The target is a glutamate ligase domain-containing protein.

Target sequence: MSAHSMTCCGCTAHPARLERFQVDGRTILIDGAHNPHATRALADALQGTGVHTLLFGNLARKDTGATLDPLLPLTPLRVFTAPGDLATPPRELAATHAGEAVPDMTAALDRALALTPPGGTLLVTGSLYLAGHVRAQLLALTP

Starting minibinder sequence: YIEFNERDKQELESFIEYLRSYIEESAKDGGEDEEDLEDDLEEFEEALAEYMRFIRRKRRKKQ

Predicted starting complex, target first:
């Protein structure tokens, strides 16, 4: 029986994929998707689920436009950030798409949470570094 | 030699565990081809390098 069959009893989460956190009445979904193939799959999984806010940052060596495009229909409320010095500049993304440029990842998370009402869902994706950084932040702060 | 406060250590540990978990899950995912797996490994390397640069800069600013 392969691991992909219906053998998963629902007790095993995939922490690297669509990991769920609760912060101040908001749901935060974190996913390490960082290329167009991964973000298309992520967007397909989240279609119609009610993502309110997107926190996105991507490395400049990637095709950032193609990586971001599948996520755009999920929500018009976007915060673009810089996962490190090698990131696609957030100001370039905000110049092309509706959203705010907040280069500092810690400040970007604070802003994205402020934009997300209680009961709303914030998606964090676009870079493995961003996903890991935000996850570490949330684990340090979660009561 | 890098000096960490306790919060930095927790962040590093969580970061490394997340990266490791992502690579392991991605390697098991039947939907990825070899190019996608190579891109994941390159992303892992770059994410770790960025985190190490972040730590070094954090230390310099304290001085």

All structures and binding outcomes here are computed by a model, not measured.

Step 1 is E25N+D39L. This variant is predicted to bind less tightly than the starting design, which remains our reference, the best design so far. In the binder's first helix, E25 hydrogen-bonds to target H14. In its second, D39 hydrogen-bonds to target H34 and N35 and forms salt bridges with R61 and K62. The variant cannot be placed reliably, but leucine could make none of those polar bonds.

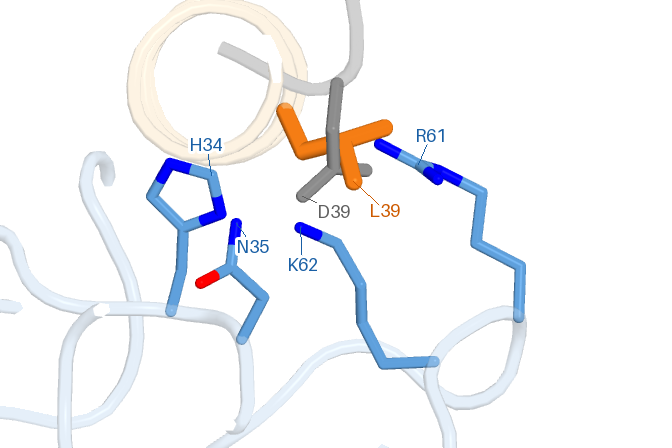
D39L overlaid on the reference pose, with the old side chain gray, the new one orange, and target H34, N35, R61 and K62 blue. The close-ups each come from a single predicted structure, whose polar contacts are dashed; a bond that most other predictions lack is treated as absent in the text.

In step 2 the binder is given L19W+E50F, and it is expected to bind far worse. Binder L19 rests against target L128, and E50 against target G84 and Y129. No convincing complex emerges; perhaps the aromatic rings need more room than these sites offer.

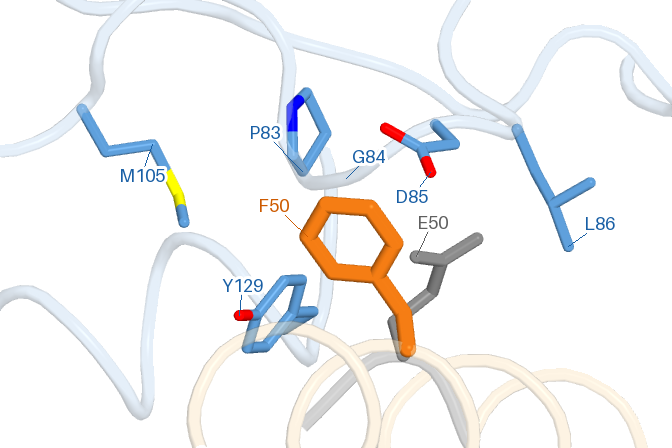
E50F overlaid on the reference pose, near target G84 and Y129.

Step 3, Y18R+E42R, is predicted to be strongly detrimental. Binder Y18 covers target A16, L128, A131, G132 and R135, while E42 pairs with target R61. The new arrangement is uncertain, but each mutation would put a positive charge near a target arginine, which suggests repulsion.

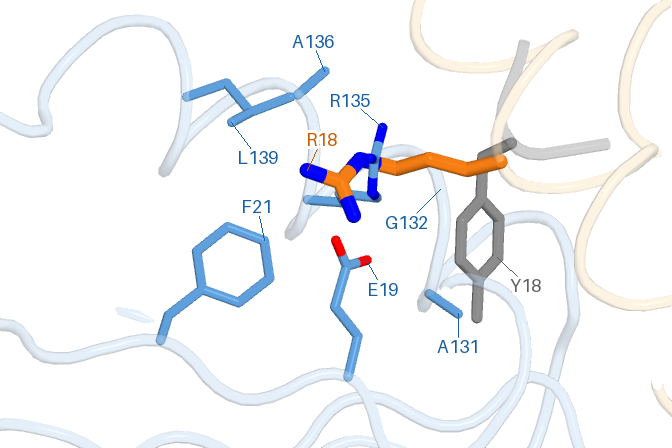
Y18R overlaid on the reference pose, near target E19, A131, G132 and R135.

Given L19V+A47E in step 4, the model expects greatly diminished binding. Both original residues touch target L128, and binder A47 also meets target Y129. With no dependable pose, we can only infer that a charged glutamate suits this hydrophobic patch poorly.

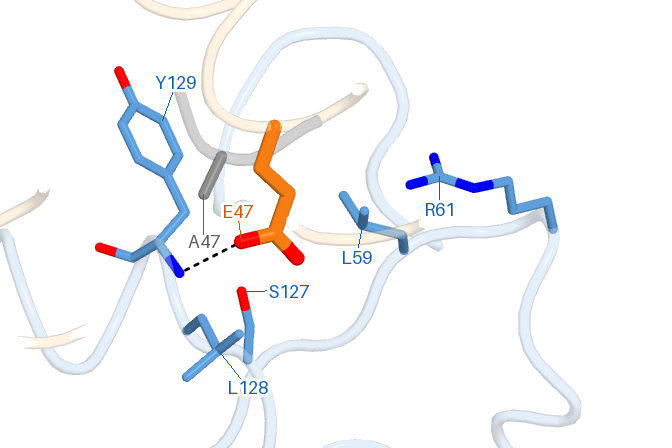
A47E beside target L59, L128 and Y129.

The E11M+D40F variant of step 5 is predicted to bind worse. Binder E11 has no lasting contact, whereas D40 hydrogen-bonds to target H34. Phenylalanine cannot keep that bond, a plausible cost, although the variant's own contacts are unresolved.

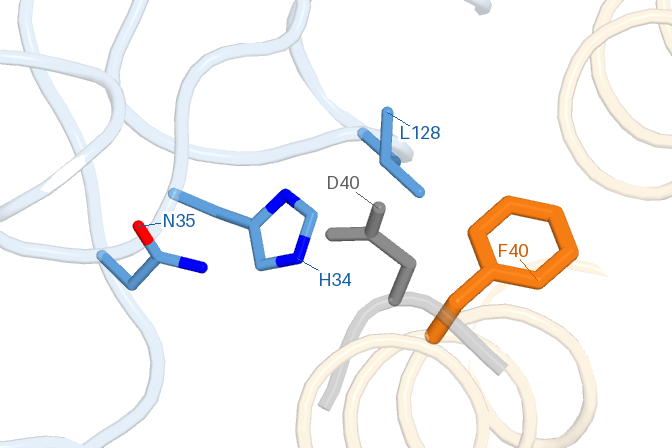
D40F beside target H34, N35 and L128.

In step 6, our model suggests that F15R+F54Y severely hinders recognition. Binder F15 lies against target Y129 and G132, while binder F54 only grazes that tyrosine. The model settles on no binding mode, possibly because a charge replaces a packed aromatic ring.

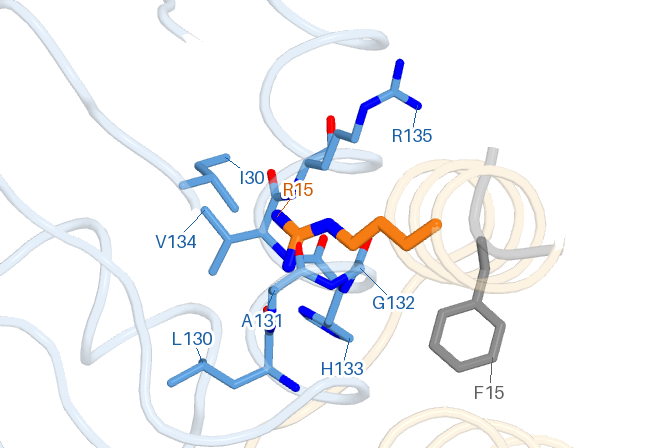
F15R overlaid on the reference pose, near target G132, H133 and R135.

Step 7, L19A+F54Y, is predicted to give tighter binding, and it becomes the reference. Binder A19 still touches target L128, as leucine does, and Y54 brushes target H133 as well as Y129. Such small contact changes do not readily explain the gain. Since F54Y is acceptable here, F15R is the likelier culprit in step 6.

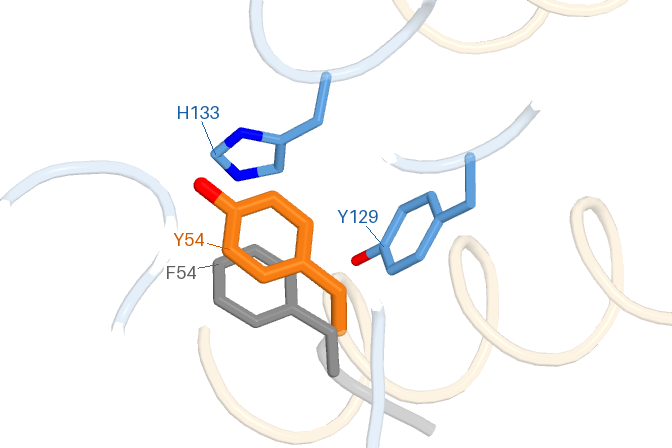
F54Y beside target Y129 and H133.

With D40R+A47S in step 8, the binder is expected to bind far worse. No trustworthy pose results. Arginine may disrupt binder D40's hydrogen bond to target H34, and serine would bring a polar group to target L128 and Y129. Either could be responsible.

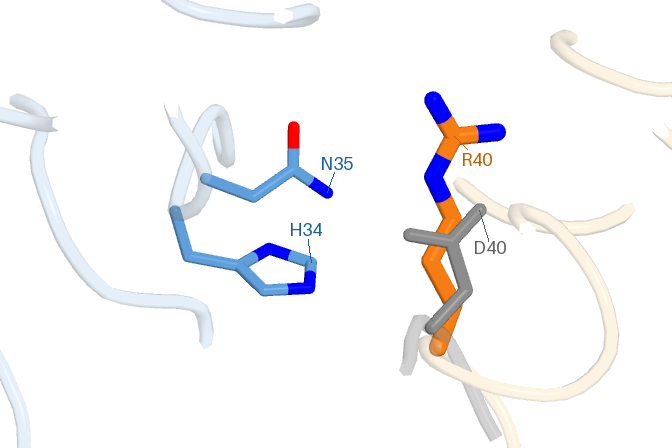
D40R beside target H34 and N35.

Step 9, D36Q+E50Q, is beneficial for predicted binding, and both mutations join the reference. Binder Q36 keeps the aspartate's contact with target H37 and adds a hydrogen bond to N35, perhaps through its longer reach. Binder Q50 stays on target Y129 but leaves G84. Elsewhere, binder E43 regains a salt bridge with target R61. Neither mutation can be credited alone.

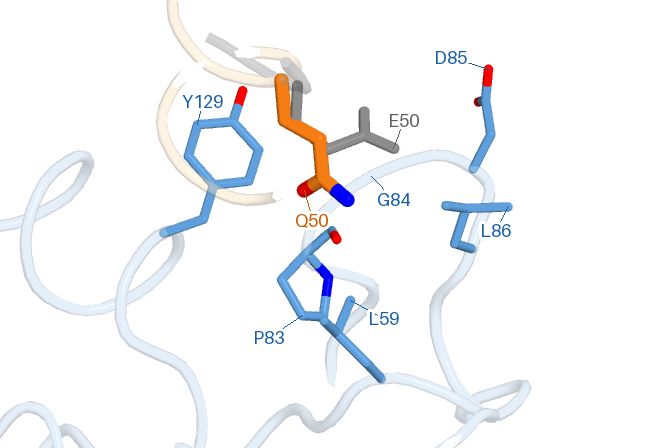
E50Q beside target P83, G84 and Y129.

Given K28R+E43F in step 10, the model expects sharply diminished binding. Binder K28 has no stable partner, but E43 packs against target H34 and L128, forms salt bridges with R61 and K62, and hydrogen-bonds to the L128 backbone. The variant has no reliable placement, probably because phenylalanine cannot sustain this polar network.

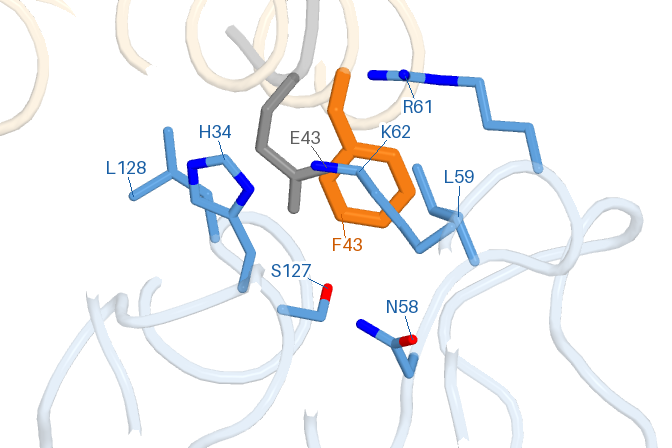
E43F overlaid on the reference pose, near target H34, R61, K62 and L128.

The Y18W+E43S variant of step 11 is modelled to bind worse. Binder W18 keeps most of the tyrosine's packing and adds a hydrogen bond to target E19. Binder S43 hydrogen-bonds to target H34 and K62 but gives up the salt bridges and the hold on L128. Binder Q50 gains a bond to the target P83 backbone, while the binder G31 backbone loses its bond to target H37. The missing glutamate may outweigh the gains.

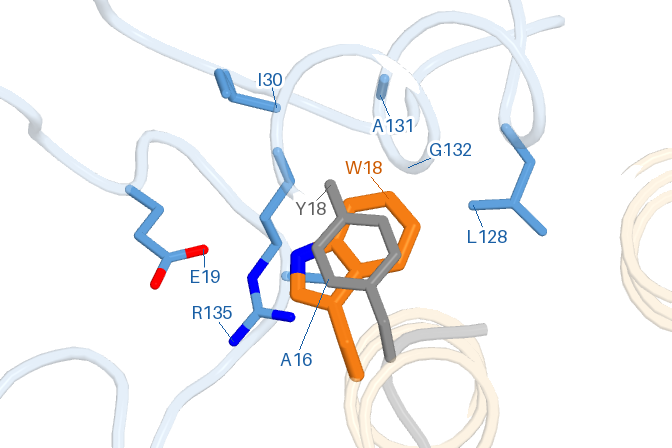
Y18W beside target A16, E19, L128 and R135.

For step 12, our model suggests that E25K+A47T greatly hinders recognition. Binder K25 loses the hydrogen bond to target H14 and sets a positive charge against R17. Binder T47 keeps target Y129 but loses L128. Binder A19 and Y54 also part from target L128 and H133, respectively, as if the branched threonine disturbed the surrounding fit.

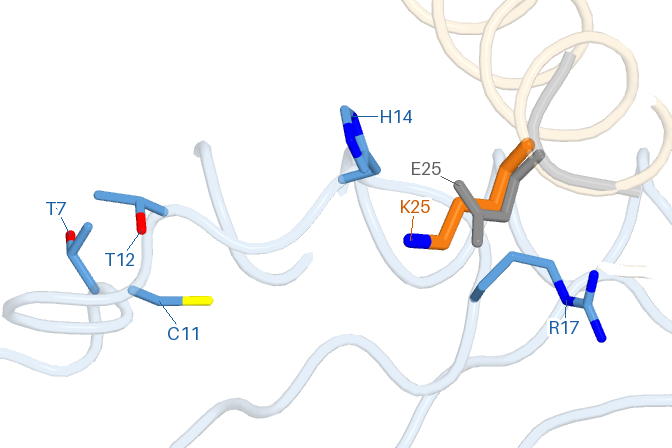
E25K beside target H14 and R17.

The K28T+E43L variant of step 13 is predicted to bind much less tightly than the reference. Binder K28 has no steady contact to lose, so suspicion falls on position 43. The pose is uncertain, but leucine offers no charge for target R61 and K62.

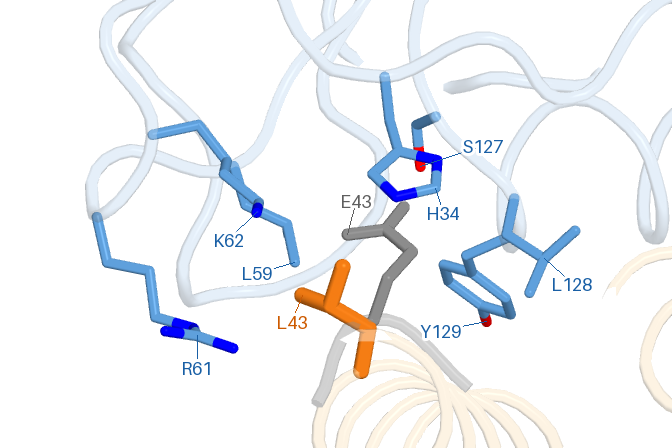
E43L beside target H34, R61, K62 and L128.

In step 14 the binder is given Y18W+G30L, and it is predicted to bind better, so this variant becomes the reference. Binder W18 again adds a hydrogen bond to target E19. Where glycine has no steady contact, binder L30 packs against target H37, A38 and A41, and its backbone takes over the H37 hydrogen bond from binder G31. Binder Y22 trades packing on target A33 and H34 for hydrogen bonds to D31 and the A33 backbone. Added nonpolar contact and new hydrogen bonds may both contribute.

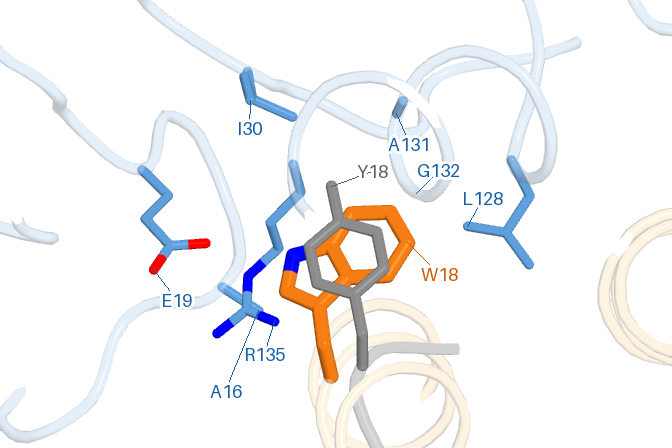
Y18W among target E19, A131, G132 and R135.

Step 15, D29E+E43S, is detrimental to predicted binding. Binder E29 preserves the salt bridge to target R17, but S43 again forfeits those to target R61 and K62. Binder E46 picks up target R61, apparently without making up the loss.

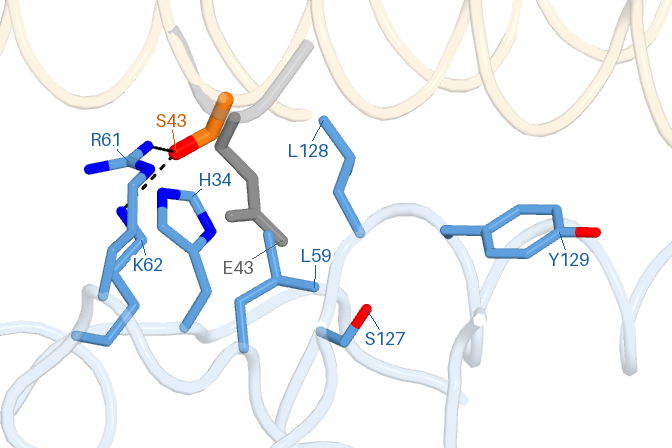
E43S beside target H34, R61, K62 and L128.

Given K9R+D29E in step 16, the model expects essentially unaltered binding, so the reference stands. Binder position 9 has no steady contact either way, and either acid at 29 pairs with target R17. This tolerance points to E43S as the problem in step 15.

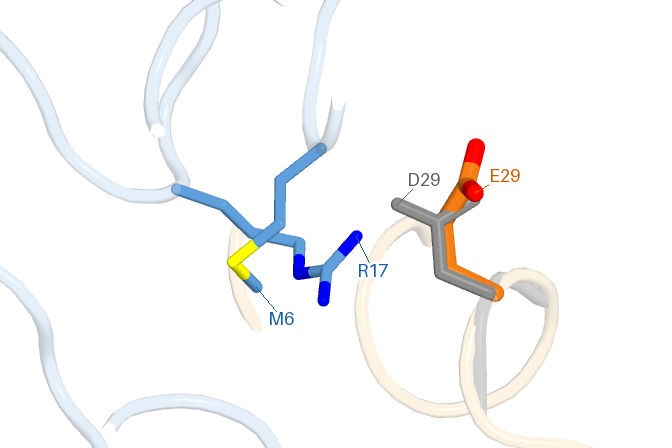
D29E beside target M6 and R17.

The E25A+E43A variant of step 17 is computed to bind worse. In the current reference, binder E25 hydrogen-bonds to the backbone of target A16 and R17, which alanine's side chain cannot do. Binder A43 retains only target H34, and binder A19 and F44 both lose target L128. Lost polar bonds and looser packing probably share the blame.

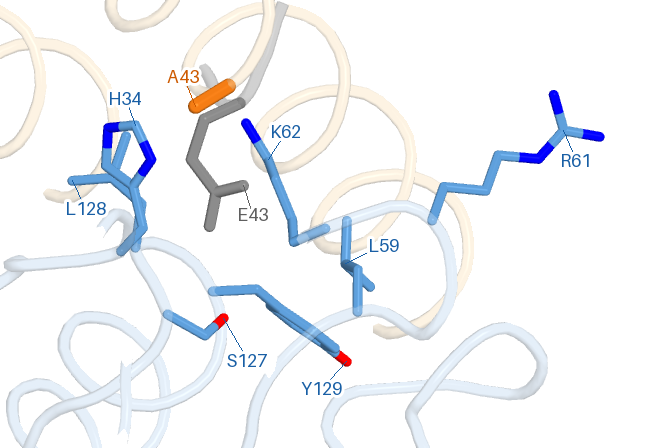
E43A beside target H34, R61, K62 and L128.

The best design overall comes from step 14 and carries Y18W+L19A+G30L+D36Q+E50Q+F54Y. It is predicted to bind far better than the start, with a confidently modelled interface.

Final sequence: YIEFNERDKQELESFIEWARSYIEESAKDLGEDEEQLEDDLEEFEEALAQYMRYIRRKRRKKQ

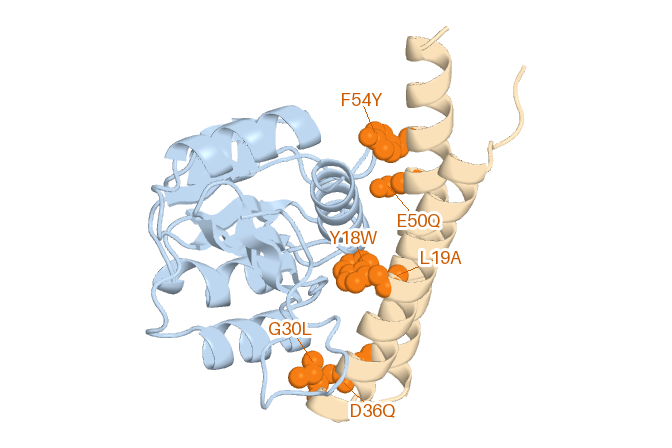
The final complex, with the target pale blue, the binder pale orange, and side chains that differ from the start as orange spheres.

What does this target want? The predictions favor an acidic second helix, with binder D39, E42 and E43 facing target R61 and K62, and binder D40 bonded to target H34. Because mutations come in pairs, single-position preferences are inferences, but the case for E43 is strongest: every variant replacing it fares worse, especially those with leucine or phenylalanine. On the first helix, the predictions favor glutamate at 25 and either acid at 29, near target R17.

Around target L128, Y129 and G132, they favor binder aromatics at 15, 18 and 22, with small alanines at 19 and 47. The best design also places leucine at 30 and glutamine at 36 against target H37, glutamine at 50 on target Y129, and tyrosine at 54 on target H133. The changes to avoid in the binder appear to be positive charge at 15, 18, 25, 40 or 42, hydrophobic replacements for the acids at 39, 40 and 43, and larger or more polar side chains at 47.